Our starting design is a 67-residue minibinder, and its target is an AMP-binding protein from Vibrio, possibly just one domain of it.

The target: MNQPKINSTAGCALPPPNEMILKWAAERPNEVYLKQIINRQFVEFTYAEVADQALKLVSALRGLGIQPGDKVALVSKNCAEWFICDLAMMLGDYVSVPIFPTAGADTIEYCVTHSESKALIGGKLDDPAATQQVIDAMPELIGIALPYDSAPHCQYQFNALI

The starting binder: REVDILDLENFIIAKDGDRVGVSLDDNYEILNIYKEDGIWKILFEDSDGKEYLLDYNDDKERLFELN

In silico complex, binder last:
Amino acid sequence: MNQPKINSTAGCALPPPNEMILKWAAERPNEVYLKQIINRQFVEFTYAEVADQALKLVSALRGLGIQPGDKVALVSKNCAEWFICDLAMMLGDYVSVPIFPTAGADTIEYCVTHSESKALIGGKLDDPAATQQVIDAMPELIGIALPYDSAPHCQYQFNALI
Amino acid sequence: REVDILDLENFIIAKDGDRVGVSLDDNYEILNIYKEDGIWKILFEDSDGKEYLLDYNDDKERLFELN
Repeated sequence: MNQPKINSTAGCALPPPNEMILKWAAERPNEVYLKQIINRQFVEFTYAEVADQALKLVSALRGLGIQPGDKVALVSKNCAEWFICDLAMMLGDYVSVPIFPTAGADTIEYCVTHSESKALIGGKLDDPAATQQVIDAMPELIGIALPYDSAPHCQYQFNALI
Repeated sequence: REVDILDLENFIIAKDGDRVGVSLDDNYEILNIYKEDGIWKILFEDSDGKEYLLDYNDDKERLFELN
């Protein structure tokens, strides 16, 4: 399927490629990369902060036994930590398996099983019940929760790993 | 008319050098992104057809409801 290319000189809806984030972390470490609204306040992340957290996540995943080439499922609405996880997948040579945050339990379980994912990162969700069901049903699946009240209950917390 | 940007949910601004991108909840549709007089303009629409314009300049954000 051919898709039109988006002109990179204009603002666009696409997030920047991860390799550009590394370039900016080296060249503009203190500039704000991500800005999001949490509890009616802007929360900002610089390029250096995102790169640092991503590298720490890479190391933490290695410490949990996740190796290069292993698959890591991601079930979350967009949030700053989603971008950090995406960068970590690239930096650690982990294979990202994104699953729609609205997916039902059967779909999530199918994706995790079929991909042979070693871990599932559960983040910002309108309803974590489907994701929680899969985590509870698969005790060998490493569960990691992003720092949101709406995230599923997991053995590991993102904020403890970075 | 200017409205409170803090009422947006799942709103993320991401920079790529001199470019600006946004990530919005999937019930929004981005209609256009362009730069005018040094200000990034992001035009988007909610599921009810209400249109919004976001002005972004030097890490300052202003949101306007158009209809």

The binder lays its first strand alongside a target strand, pairing backbones with the target's Tyr33, Lys35 and Ile37. The binder loop leading into that strand covers the target's Phe42, and its Asp4 and Asp7 form salt bridges with the target's Arg40.

All structures and binding changes here are computed, and none is measured in the lab. We compare each mutant with the baseline, the best design so far.

## Mutant 1

Together, Asn10Asp, Ile13Val and Asp16Glu improve predicted binding. In the binder's loop, Asp10 trades a hydrogen bond to the target's Lys124 for salt bridges with Lys124 and Lys77, which may outweigh having the target's Asp126 nearby. On the first strand, Val13 keeps the backbone pairing and nestles against the target's Lys35, while Glu16 lies against the target's Trp24 instead of hydrogen-bonding to it. This becomes our baseline.

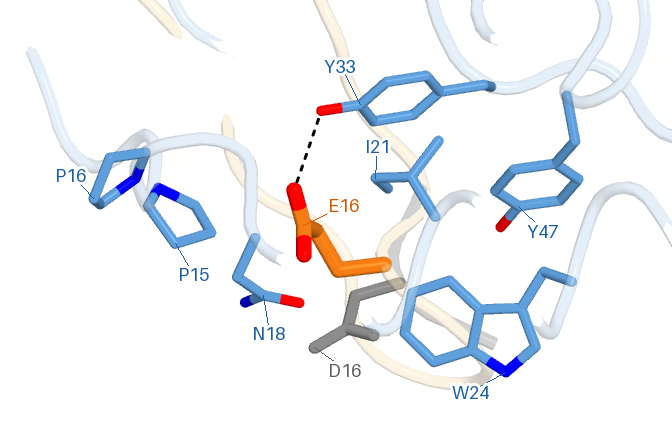
Asp16Glu near the target's Pro15, Pro16 and Trp24, with the old side chain gray, the new one orange and target residues blue. Each close-up shows one of several predicted models, with close polar atoms joined by dashes; the text follows the consensus of the predictions, so the two can differ.

## Mutant 2

If Ile5Tyr, Val13Ala, Leu24Asp and Glu45Asp are tested together, they should come out far behind the baseline. The binder docks differently. Its position 5 leaves the target's Phe42, position 24 leaves the target's Gly11, and Ala13 abandons the pairing with the target's Lys35 for a backbone bond to Arg40. Losing that strand register is probably costly.

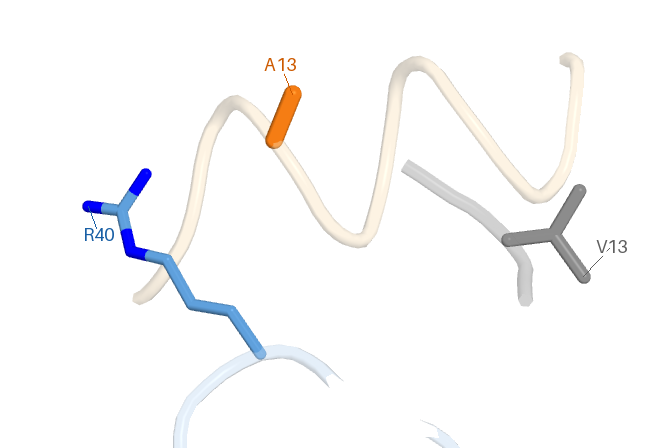
Val13Ala and the target's Arg40, with the old binder laid onto the new pose.

## Mutant 3

Following Ile5Val, Phe11Ile and Glu61Tyr, the modelled complex is much less stable. The binder's Phe11 covered the target's Ile37 and Phe42 and paired with the Ile37 backbone; isoleucine only grazes that region, as does Val5. Tyr61 still touches the target's Lys35, but without a salt bridge. Smaller side chains plausibly underfill this hydrophobic patch.

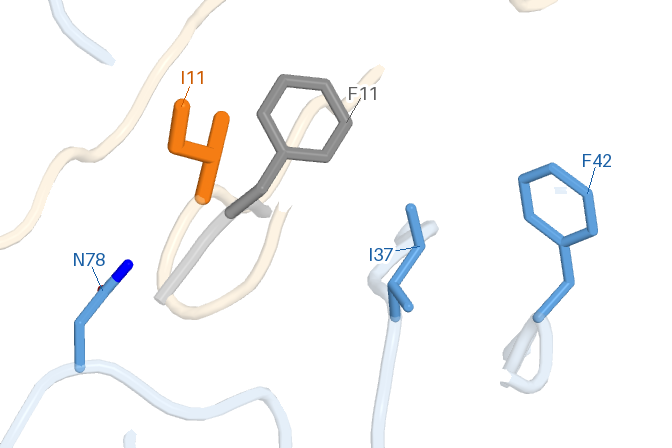
Phe11Ile beside the target's Ile37, Phe42 and Asn78.

## Mutant 4

With Leu24Tyr, Ile30Trp, Leu31Phe and Glu61Asp, the predicted association deteriorates. The binder's Leu24 and Ile30 rested on the target loop around Gly11, and their bulkier successors lose that hold as the binder moves. Phe31 stays out of contact. Asp61 keeps the salt bridge to the target's Lys35 but no longer reaches Phe42.

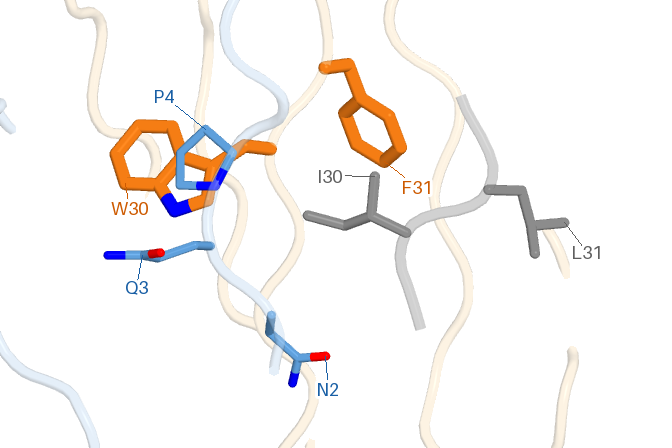
Ile30Trp and Leu31Phe near the target's Asn2, Gln3 and Pro4, with the old binder laid onto the new pose.

## Mutant 5

In terms of predicted binding, combining Asp4Ser, Leu8Ile, Gly21Met and Glu29Trp is a step backward. Neutral Ser4 cannot keep the salt bridge with the target's Arg40, a likely cost. Met21, on the binder's second strand, finds the target's Phe83, but the binder slides and its Ile12 leaves the target's Leu14. Ile8 and Trp29 make only glancing contact.

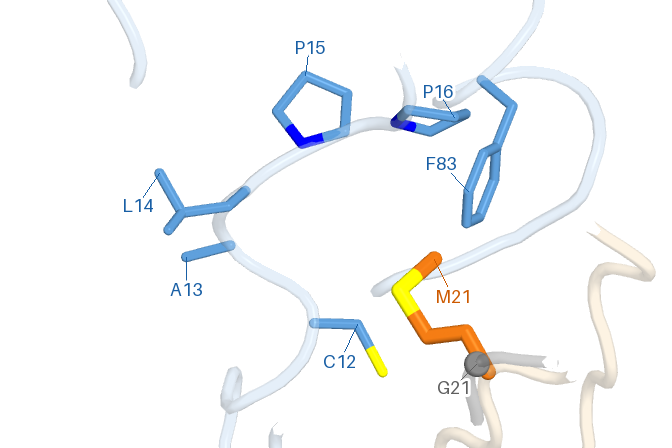
Gly21Met with the target's Leu14, Pro15 and Phe83.

## Mutant 6

If you make Leu6Phe, Lys15His and Glu61Gln, predicted binding goes up. The binder's Phe6 covers the target's Ile37, Arg40 and Phe42, as leucine did, and also reaches Gln41. His15 keeps the strand pairing and exchanges a salt bridge to the target's Glu31 for close contact with Val32 and Tyr33. Gln61 stays on the target's Phe42 but releases Lys35. Better packing may repay the lost salt bridges, and we adopt this baseline.

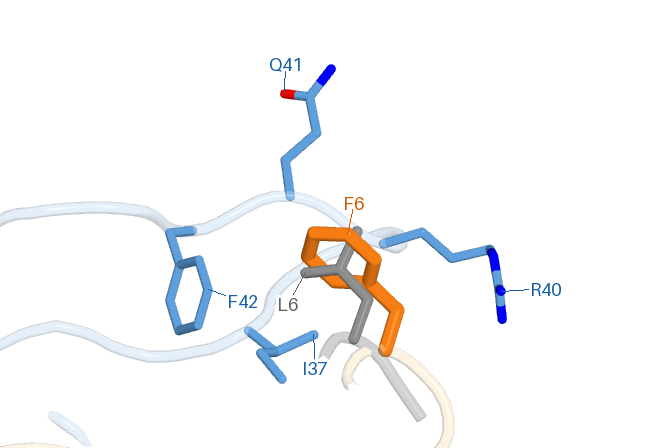
Leu6Phe among the target's Ile37, Arg40, Gln41 and Phe42.

## Mutant 7

Asp7Phe, Leu8Glu, Glu16Asn and Ile30Val sharply weaken predicted binding. The binder cannot be placed reliably, so we have no new contacts to read. Phenylalanine cannot reproduce Asp7's salt bridge with the target's Arg40, which makes it one suspect.

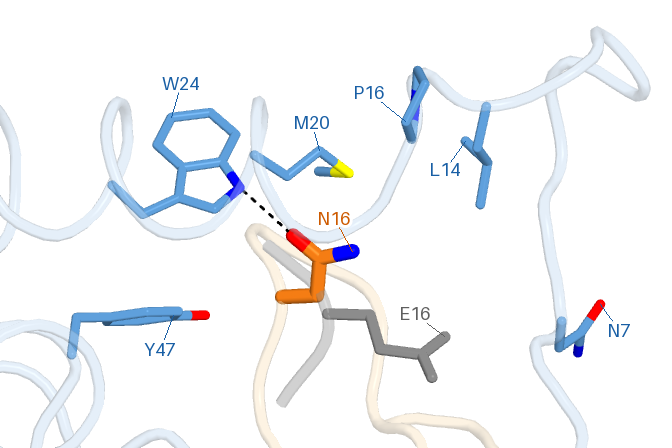
Glu16Asn with the target's Leu14, Pro16, Trp24 and Tyr47.

## Mutant 8

A binder carrying Asp4Glu, Gly17Tyr, Val20His and Gln61Leu should come out far behind the baseline. Its position on the target is too uncertain to interpret. Beforehand, its Asp4 engaged the target's Arg40, its Gly17 backbone bonded to Tyr47, and its Gln61 touched Phe42. We cannot tell which change matters.

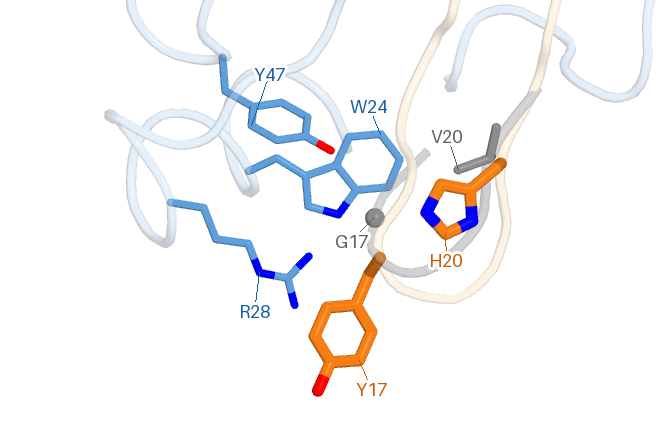
Gly17Tyr and Val20His near the target's Trp24, Arg28 and Tyr47.

## Mutant 9

Following Gly17Pro, Ser23Ala, Glu29Gln and Asp58Leu, the modelled complex is more stable. Just past the first strand, Pro17 gives up glycine's backbone bond and leans on the target's Trp24 and Arg28. Ala23 swaps a hydrogen bond to the target's Asn78 for a snug fit against Cys12, Leu14 and Asn78. Leu58 meets the target's Val32 and bonds through its backbone to Lys35, while Gln29 stays clear. Added nonpolar contact is a plausible reason, and all four replacements enter the baseline.

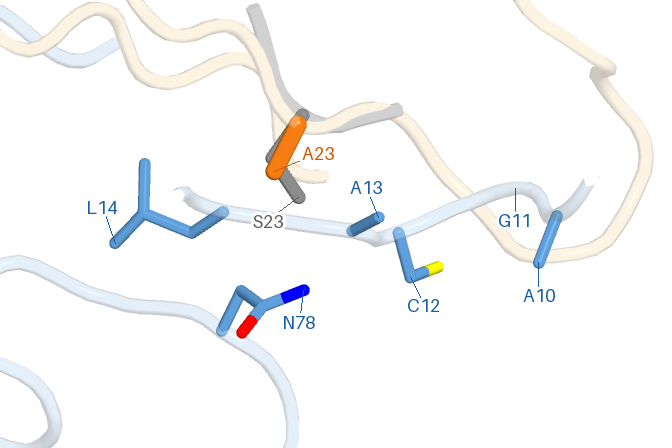
Ser23Ala beside the target's Cys12, Leu14 and Asn78.

## Mutant 10

With Val20Met, Leu24Tyr, Gln29Tyr and Leu58Gln, the predicted association deteriorates badly. Polar Gln58 loses leucine's hold on the target's Val32 and Lys35, and Tyr24 only brushes the target's Asn78. Met20 and Tyr29 find no lasting partner. The binder also moves, taking its Phe11 off the target's Phe42.

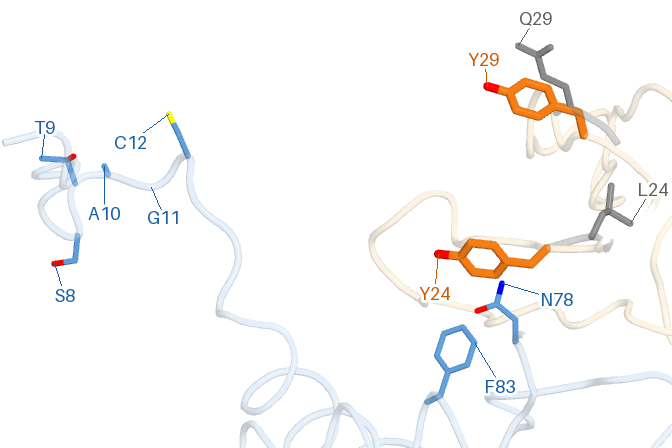
Leu24Tyr and Gln29Tyr with the target's Gly11, Cys12 and Asn78.

## Mutant 11

For predicted binding, the set Ile12Val, Gly21Thr and Glu45Lys is neither a gain nor a loss. The binder settles a little differently. Its shorter Val12 keeps the target's Gln36 and Cys79 but trades Leu14 and Ala80 for Phe83. Thr21 picks up the target's Ile6, and Lys45 touches nothing consistently. The exchanges seem to cancel, and we keep the baseline.

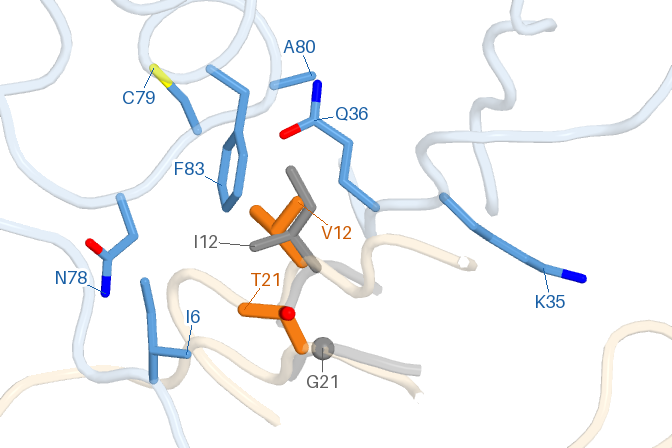
Ile12Val and Gly21Thr with the target's Ile6, Gln36, Cys79 and Phe83.

## Mutant 12

If you make Asp7Tyr, Val22Ile and Asn32Met, predicted binding goes down. Tyr7 forfeits the salt bridge with the target's Arg40, and the binder's Phe6 loses its backbone bond to that arginine. Ile22 and Met32 add little. As with Asp7Phe, an aromatic ring appears a poor substitute for the charge.

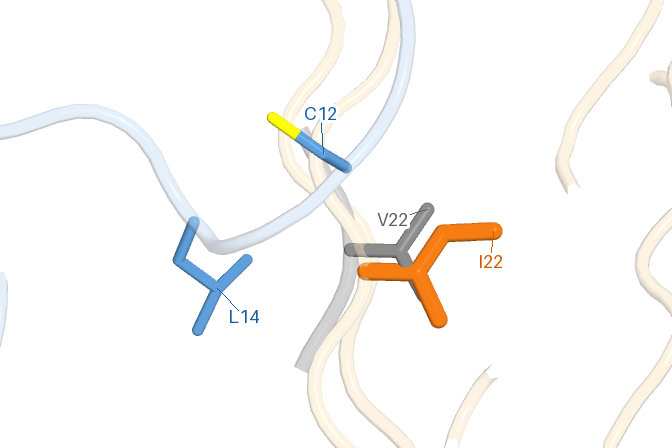
Val22Ile near the target's Cys12 and Leu14.

## Mutant 13

Ile12Val, Gly21Thr and Lys50Arg leave predicted binding about the same. Val12 again reaches the target's Phe83 as the binder readjusts, Thr21 now hydrogen-bonds to the target's Asn7, and Arg50 stays off the interface. The valine and threonine pair looks tolerated, but the baseline stands.

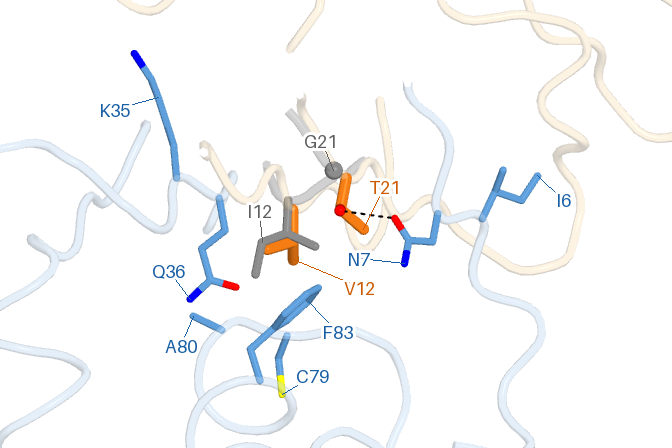
Ile12Val and Gly21Thr with the target's Asn7, Gln36, Cys79 and Phe83.

## Mutant 14

Put to the test, His15Glu, Arg19Ser and Val22Ile should come out behind the baseline. Glu15 preserves the backbone pairing but loses histidine's side-chain contacts with the target's Tyr33. Ser19 drops a faint contact with the target's Pro15. Ile22 gains a backbone bond to the target's Ala13, apparently too little to compensate.

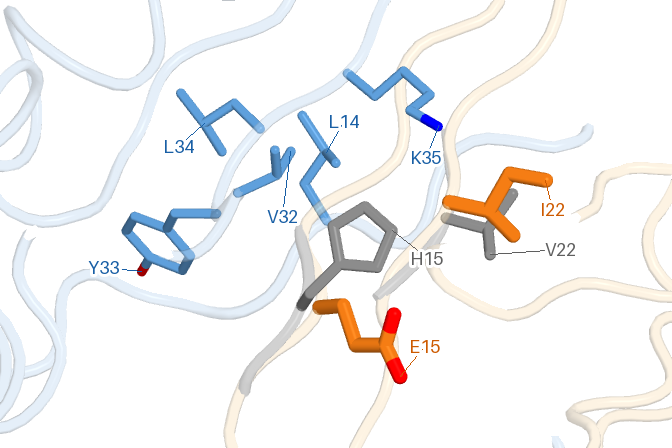
His15Glu and Val22Ile with the target's Leu14, Val32 and Tyr33.

## Mutant 15

Following Ile5Leu, Asp10Trp and Val22Ile, the modelled complex is far less stable. Leu5 still rests on the target's Phe42, and Ile22 remains marginal. Trp10 lies against the target's Lys77 and Lys124 but cannot balance their charge as aspartate did, which is the likeliest explanation.

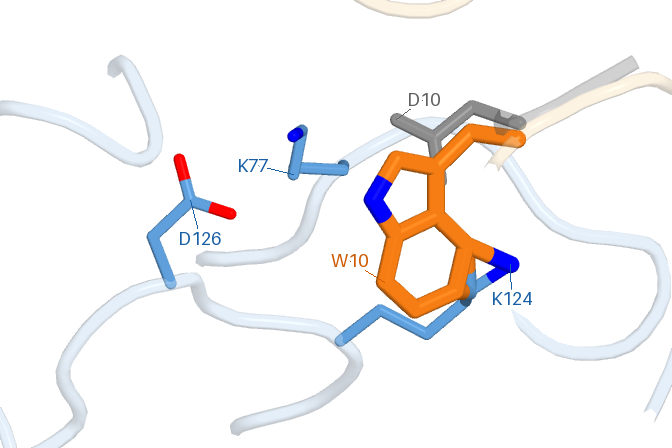
Asp10Trp beside the target's Lys77, Lys124 and Asp126.

## Mutant 16

With Pro17Thr, Arg19Leu and Leu24Tyr, the predicted association deteriorates markedly. Thr17 hydrogen-bonds to the target's Arg28, but both it and the binder's Glu16 come off the target's Trp24. Leu19 reaches the target's Cys12 and Ala13, and the Tyr24 backbone bonds to the target's Asn78. These new contacts come with a displaced binder and seemingly cannot make up for the old ones.

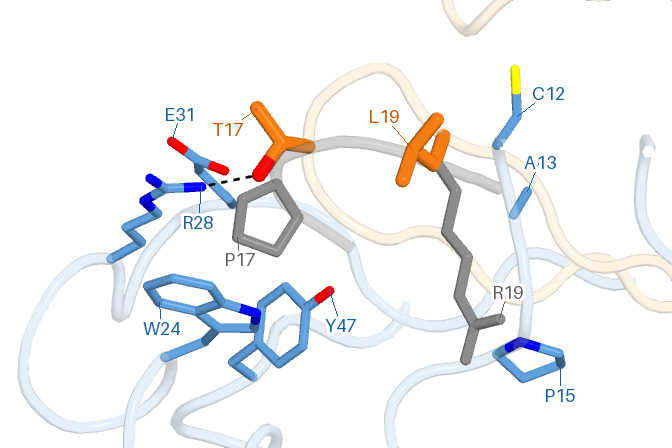
Pro17Thr and Arg19Leu with the target's Cys12, Ala13, Trp24 and Arg28.

## What this target wants

The best design is mutant 9, which includes the replacements from mutants 1 and 6. It is predicted to bind far better than the start, with a confidently modelled interface.

Its sequence: REVDIFDLEDFIVAHEPDRVGVALDDNYQILNIYKEDGIWKILFEDSDGKEYLLDYNLDKQRLFELN

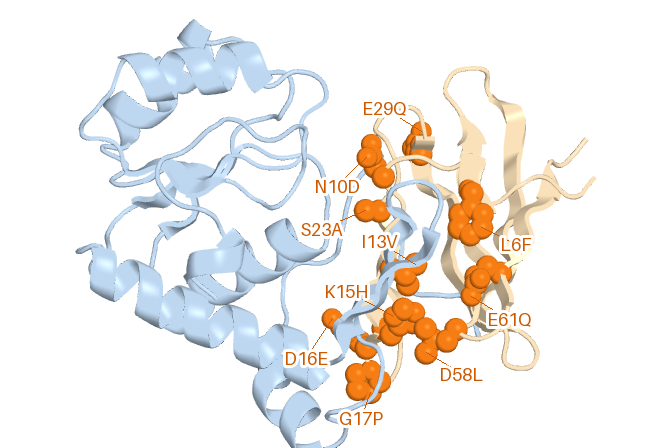
The final complex, with the target pale blue, the binder pale orange and side chains that differ from the start as orange spheres.

Because replacements came in groups, single-position lessons are inferences. The predictions favor keeping the backbone of binder positions 11, 13 and 15 paired with the target's Ile37, Lys35 and Tyr33, with valine at 13 and histidine at 15. They favor aspartates at binder positions 4 and 7, facing the target's Arg40, and at 10 and 25, facing the target's Lys77, with Asp10 also reaching Lys124.

The target's patch around Ile37 and Phe42 suits the binder's Ile5, Phe6 and Phe11, with Gln61 alongside. Elsewhere on the binder, the predictions favor isoleucine or valine at 12, proline at 17 against the target's Trp24, a small alanine at 23, and leucine at 58 against the target's Val32.

They argue against aromatic rings in place of Asp7 or Asp10, smaller side chains on the Phe42 patch, and tyrosine at binder position 24, which appears only in losing mutants. Above all, they favor changes that add contact while leaving the paired strand where it sits.